User: The target is an Arm DNA-binding domain-containing protein from Gammaproteobacteria: MPLTEIAAKQAKWSGKPSGDKLADEKGLFLLINKSGKYWRLKYRFAGKEKKLSIGVYPEISLKEARVQRDEARRMIAEGVDPSLVRKQNKAAIRLASENSFEALAREWHQSQLALWCIFRSKMNTYSGLK

The starting nanobody, numbered sequentially, is: QVQLVESGGGSVQAGGSLRLSCAASGNTRHITRMGWFRQGPGKEREGVASIFPSGGTTYYTDSVKGRFTISQDNAKNTIYLQMNSLKPEDTAMYFCAGNLLFQGYFSNPAYVAYWGRGTQVTVSS

A model of the two together, with the target as the first chain:
């Protein structure tokens, strides 16, 4: 029973703490909770059941969610975990933002050593503060 | 390794029109949604419009619905923003943006992977 755009638009959270689910096909569903409507993909990978976050309705339409579901399913068929791809993409975006902030801070403090920004959580992973 | 290059900004009188263009180059294979943000004087950067190229599905913030139209040229890896009935409050730096696969909260700038340099739009009274 495929989901319709009308049903997705009209769906409302029932108040259930775990959220309401409106299923489409091939593991795609719309999760409805107090915060909004979210596209998720239920799939199996390496013997485990997993869920992939695709995006937020209505910004991501049903049609777009289905295209992204099909891409995720292609990754699964090729032995690639789409949740790992999502995590890697998210981490890359955040790293780029942190590097921009660190570059600005470095411009202000180029003449001094003992940079504040590194000592807390990343001191062991950088090649060094100069 | 993606570059987004905006063009078409400028100054117009209220009620006028402008058309912005954004050409994408480089490894664009992983971009899923492209669109436009804007940042006005003293304001935070906000989403304006976006398009999902494979299906042509569009999304608009409420303040521009009916006035702005986002579109694409598949052959040129280019999106456009047709801006009609411009108002002084539309004055802002306009940025082209793109997100990666499975990052489907485009309207939040924290989820945007690629930014253009921006093009200024100024609407005078």
């Amino acid at each position: 029973m495929p989901l319709t755009e009308i049903a997705a638009k009209q769906a409302k959270w029932s108040g259930k703490p775990s959220g309401d689910k409106l299923a489409d096909e091939k593991g795609l569903f719309l999760l409805i909770n107090k915060s909004g409507k979210y596209w998720r993909l239920k799939y199996r990978f390496a013997g485990k059941e997993k869920k992939l976050s695709i995006g937020v309705y209505p910004e991501i339409s049903l049609k777009e969610a289905r295209v992204q579901r099909d891409e995720a399913r292609r990754m699964i068929a090729e032995g690639v975990d789409p949740s790992l791809v999502r995590k890697q993409n998210k981490a890359a975006i955040r790293l780029a933002s942190e590097n921009s902030f660190e570059a600005l801070a470095r411009e202000w403090h180029q003449s001094q050593l003992a940079l504040w920004c590194i000592f807390r959580s990343k001191m062991n992973t950088y090649s060094g503060l100069k | 390794q993606v570059q987004l290059v905006e063009s078409g900004g400028g100054s117009v009188q209220a009620g006028g029109s402008l058309r912005l263009s954004c050409a994408a180059s480089g490894n664009t294979r992983h971009i899923t949604r492209m669109g436009w943000f804007r940042q006005g004087p003293g304001k935070e950067r906000e989403g304006v419009a976006s398009i999902f190229p494979s299906g042509g599905t569009t999304y608009y913030t409420d303040s521009v619905k009916g006035r702005f139209t986002i579109s694409q040229d598949n052959a040129k890896n280019t999106i456009y923003l047709q801006m009609n009935s411009l108002k002084p409050e539309d004055t802002a730096m306009y940025f082209c943006a793109g997100n990666l696969l499975f990052q489907g909260y485009f309207s939040n700038p924290a989820y945007v992977a690629y930014w253009g340099r921006g093009t200024q739009v100024t609407v005078s009274s």

Model: All structures and outcomes discussed here are computed predictions, with no experimental measurement behind them.

User: In the binder's CDR3, F102 nestles among target L52, Q68, A72, M75, P82 and R86, and its backbone hydrogen-bonds to Q68 and R86. What does F102Y do?

Model: The predicted effect is strongly negative, and no reliable pose emerges. The largely nonpolar pocket probably has trouble accommodating the added hydroxyl.

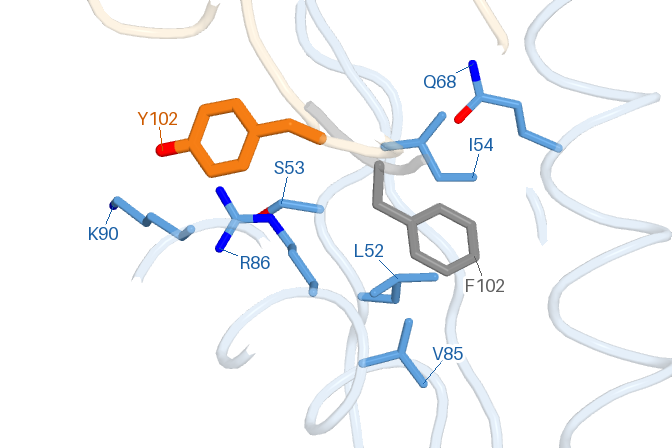
F102Y overlaid on the earlier pose near target L52, Q68 and R86, with the old side chain gray, the new one orange and target residues blue. The close-ups each come from a single predicted structure, whose polar contacts are dashed; some don't hold up in repeat predictions, and the text doesn't count them.

User: Binder G104 forms backbone-to-backbone hydrogen bonds with target strand residues I54 and V56. How does G104D fare?

Model: It is predicted to destabilize the complex severely, leaving the pose uncertain. Such close backbone pairing likely leaves little room for a side chain.

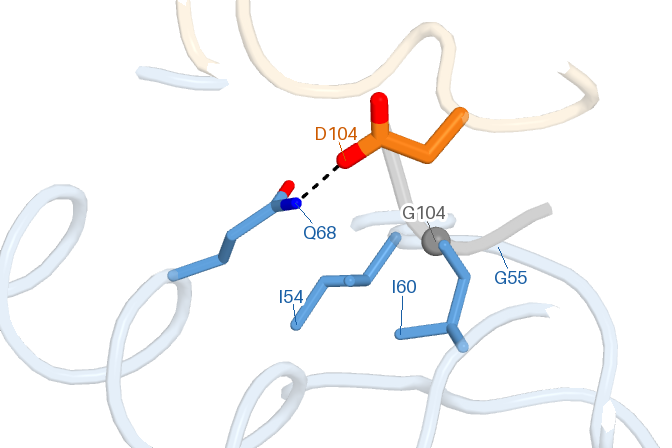
G104D beside target I54, G55, I60 and Q68.

User: Binder S107 hydrogen-bonds to target E59 through both backbone and side chain. What about S107R?

Model: The modelled interaction gets weaker. Arginine keeps only the backbone bond and forms no salt bridge, suggesting that a well-placed hydroxyl matters more here than an opposite charge.

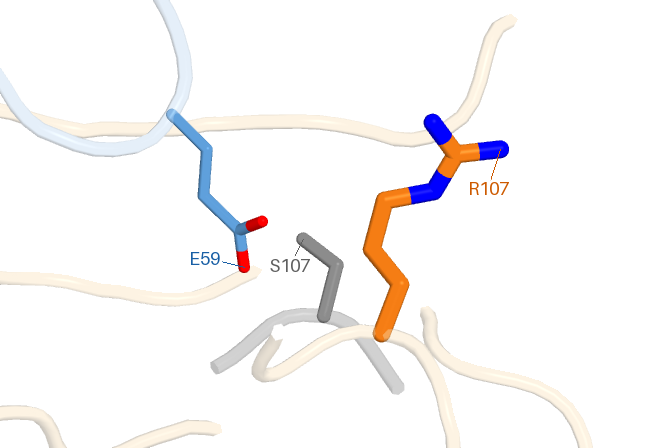
S107R beside target E59.

User: Binder T32 in CDR1 grazes target Q68, while L101 in CDR3 rests on target Q68 and E71 and makes a backbone hydrogen bond to N89. What happens with T32N+L101F?

Model: This design is inferior to the start by the score. Its pose is too uncertain to interpret. The rigid ring may fit poorly against the helix, but either mutation could be responsible.

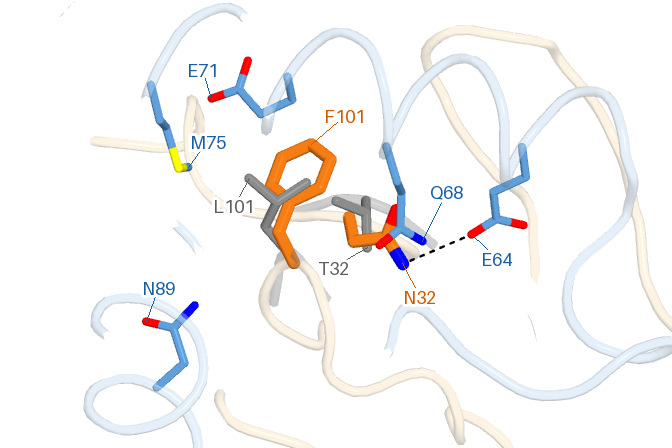
T32N+L101F near target E64, Q68, E71, M75 and N89.

User: In CDR2, binder F52 lies against target helix residues E64 and V67. And F52L?

Model: The modelled interaction gets much weaker, with no dependable placement of the binder. Leucine is also hydrophobic, so the ring's broad, flat shape probably matters.

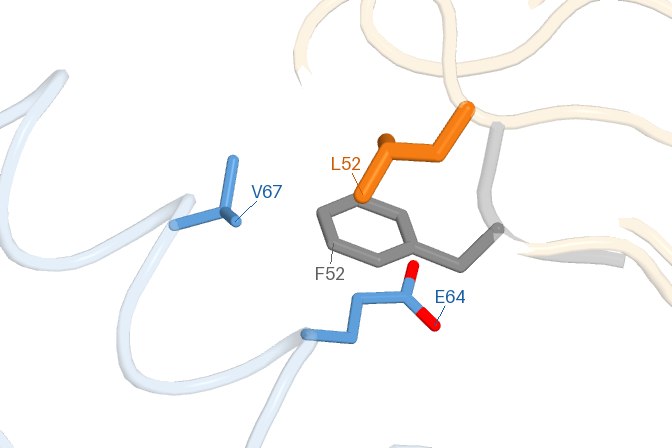
F52L beside target E64 and V67.

User: Binder Q103 in CDR3 hydrogen-bonds to the backbone of target R86 and touches K90 and I93. What follows from Q103L?

Model: The predicted effect is positive, making this the best design so far. Leucine gives up the hydrogen bond and settles against target R86, N89 and K90. The pose shifts, bringing binder F102 against target V85, and binder Y105 against target Y38 and G55. Arginine and lysine have long hydrocarbon stems, which plausibly suit a nonpolar neighbor.

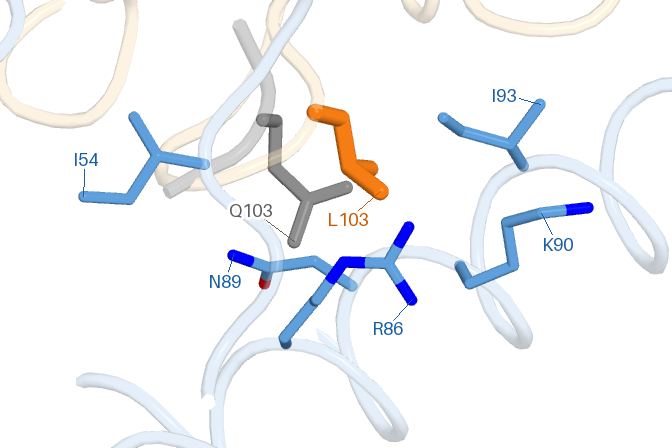
Q103L among target R86, N89, K90 and I93.

User: With Q103L kept, binder P53 in CDR2 has no lasting target contact, while L101 touches target Q68 and bonds through its backbone to N89. How does P53G+L101M compare?

Model: The pair is predicted to stabilize the complex, and both mutations carry forward. Binder M101 keeps the backbone bond and leans on target E71, while binder G53 still makes no steady contact. Flexible methionine may follow the helix better, or glycine may relax CDR2, but their contributions cannot be separated.

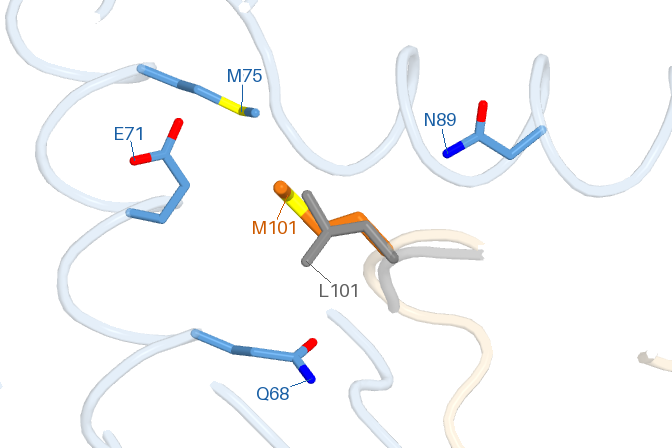
L101M near target Q68, E71, M75 and N89.

User: The binder's own G55, in CDR2, only brushes target K63. What does G55L do?

Model: The modelled interaction gets stronger, so G55L joins the best design so far. Leucine reaches target K63, E64 and V67. As the pose adjusts, binder F52 gains target Q68, and binder T57 moves its packing from target K63 to E64. The new side chain likely covers helix surface that glycine leaves bare.

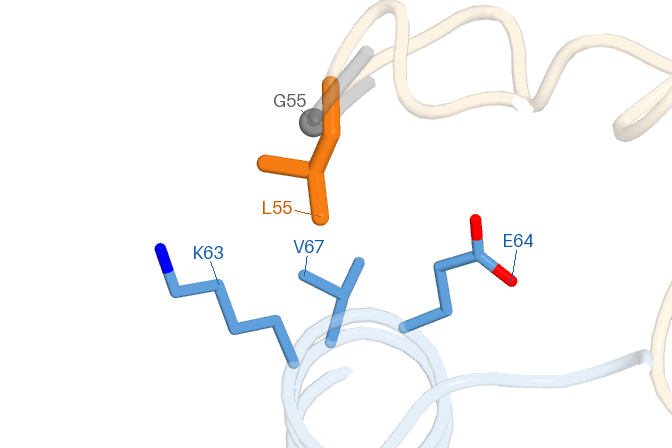
G55L beside target K63, E64 and V67.

User: Binder F106 in CDR3 hydrogen-bonds to target E59 through its backbone. What about F106M?

Model: It is far inferior by the score to the best design so far. That bond survives, but the pose shifts and binder N77 meets target L129. Binder L103 and Y105 lose target R86 and Y38, respectively, and binder G104 loses its bond to target V56. The ring may support the shape of CDR3 without itself packing against the target.

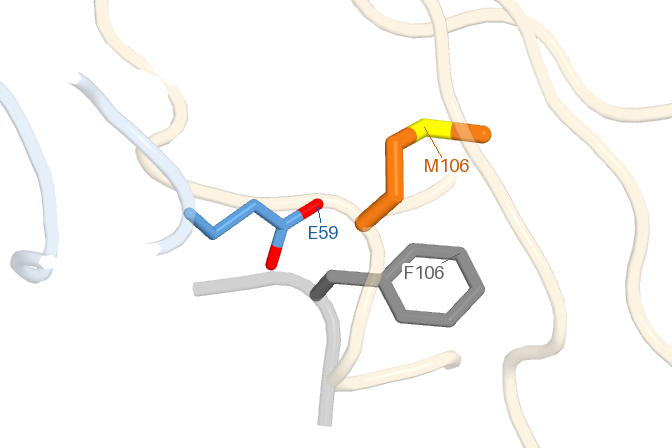
F106M beside target E59.

User: Binder H30 in CDR1 has no persistent target contact, while T57 in CDR2 both packs against and hydrogen-bonds to target E64. How does H30Y+T57S fare?

Model: Its predicted effect is negative. Tyrosine finds no steady partner, and serine keeps the hydrogen bond but loses the packing. The missing threonine methyl could explain this, although H30Y may also contribute.

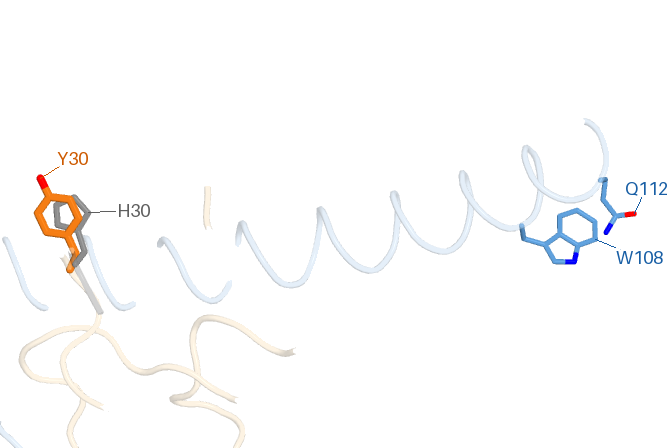
H30Y with target W108 and Q112.

User: Binder G104 still pairs with target I54 and V56, and Y111, also in CDR3, rests on target K90. What happens with G104N+Y111H?

Model: Together they are predicted to destabilize the complex greatly. Asparagine touches target I60 and hydrogen-bonds to Q68, but the strand pairing disappears. Histidine only skims target K90 and I93. Binder A113 gains target I93, while binder R33 loses its bond to target E59 and binder Y105 loses target Y38. The broken pairing is a likely cause, though neither mutation is isolated.

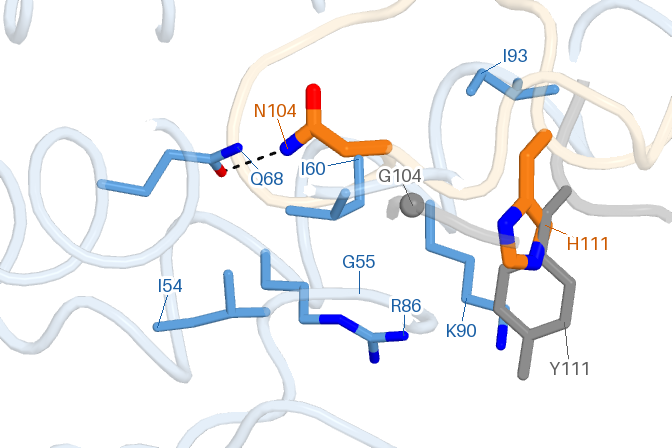
G104N+Y111H near target I54, I60, Q68, K90 and I93.

User: Binder F102 now fills the pocket of target L52, Q68, A72, M75, P82, V85 and R86. And F102L?

Model: The modelled interaction weakens sharply. Leucine retains the backbone bonds but no longer packs against target L52, Q68 or A72. The pose moves, costing the packing of binder T57 on target E64 and binder L103 on target R86, plus the bond from binder G104 to target I54. Taken with F102Y, this suggests a pocket closely matched to phenylalanine.

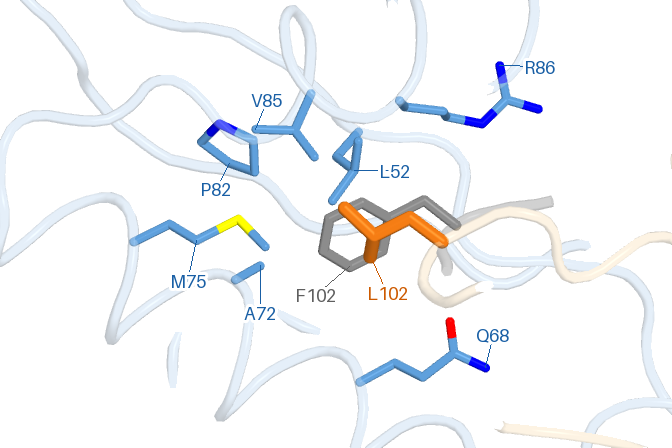
F102L among target L52, Q68, A72, M75, P82, V85 and R86.

User: Binder L100 in CDR3 sits against target N89. What does L100S change?

Model: By the score, this design is inferior. Serine still touches target N89, while binder T57 loses its packing on target E64. The contacts do not clearly explain the result.

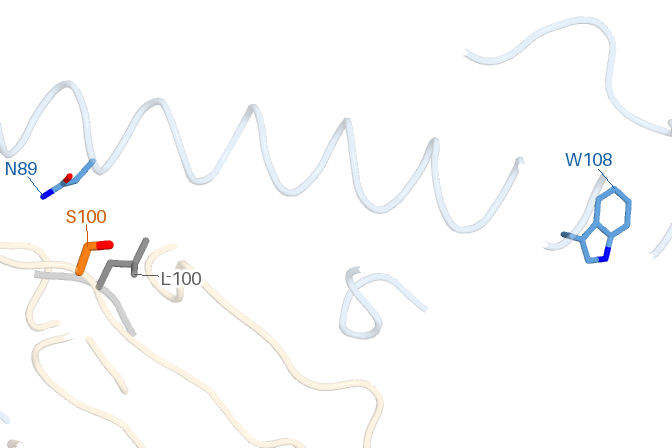
L100S with target N89 and W108.

User: Binder S107 hydrogen-bonds to target E59, and binder Y111 contacts target K90. How does S107D+Y111L compare?

Model: The predicted effect is negative by a wide margin. Aspartate holds no steady contact, and leucine hardly reaches target K90 and I93. Binder F106 gains packing on target E59, but binder G104 loses its strand pairing and binder Y105 loses target Y38. Repulsion between aspartate and target E59 is plausible, though removing the tyrosine ring may also matter.

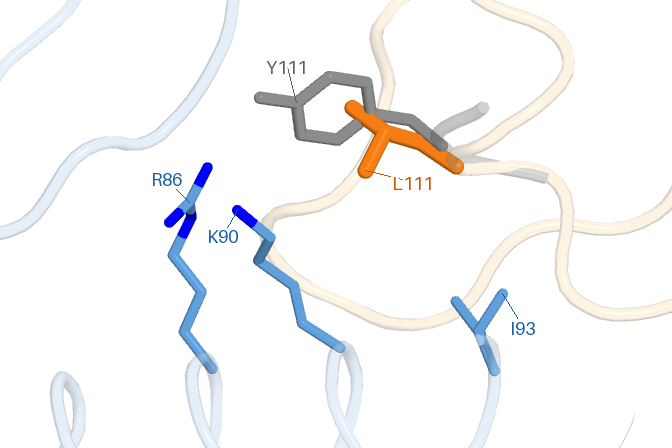
Y111L near target R86, K90 and I93.

User: What about G104L, at the binder glycine that pairs with target I54 and V56?

Model: It is predicted to destabilize the complex substantially. Leucine lies against target S53 and G55 and keeps the bond to V56, but not to I54. In the shifted pose, binder L103 loses target R86, and binder Y105 loses target Y38 and G55. Designs with a charged, polar or nonpolar replacement all fare badly, suggesting a need for glycine's small size or backbone freedom.

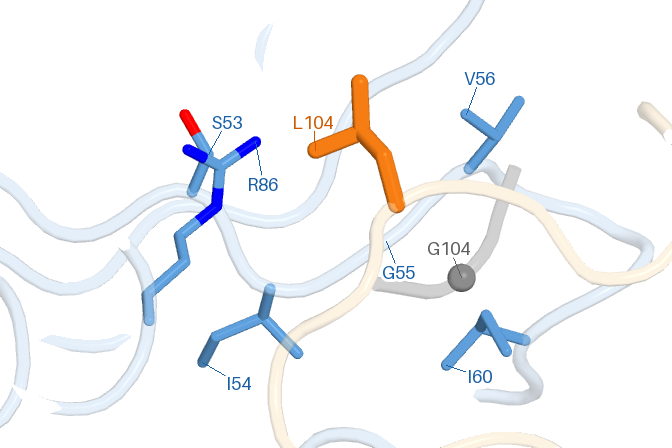
G104L among target S53, I54, G55 and V56.

User: Which design is best overall, and what does this target want from a binder?

Model: The best is P53G+G55L+L101M+Q103L, which is far superior to the start by the score and has a confidently predicted interface: QVQLVESGGGSVQAGGSLRLSCAASGNTRHITRMGWFRQGPGKEREGVASIFGSLGTTYYTDSVKGRFTISQDNAKNTIYLQMNSLKPEDTAMYFCAGNLMFLGYFSNPAYVAYWGRGTQVTVSS

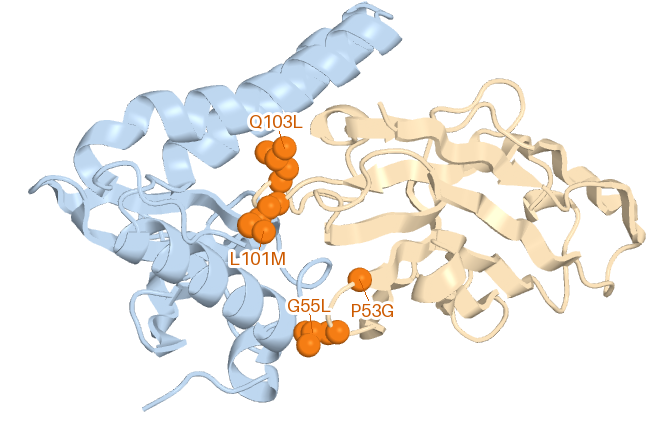
The final complex, with the target pale blue, the binder pale orange and side chains that differ from the start as orange spheres.

The predictions favor a CDR3 anchored by F102 in the target's nonpolar pocket and G104 against its strand. Around them, they favor leucine at binder positions 100 and 103, phenylalanine at 106 and the small hydroxyl of S107 facing target E59. Flexible M101 is favored in combination with P53G.

Along the target helix bearing E64 and V67, they favor aromatic F52 and hydrophobic L55 on the binder. The best design also keeps binder T57 and the R33 salt bridge at target E64, binder Y105 on target Y38, and binder Y111 on target K90.

They argue against adding a side chain at binder position 104, adding a hydroxyl at 102, placing a charge at 107, or trading the rings at 52, 102 and 106 for nonaromatic side chains.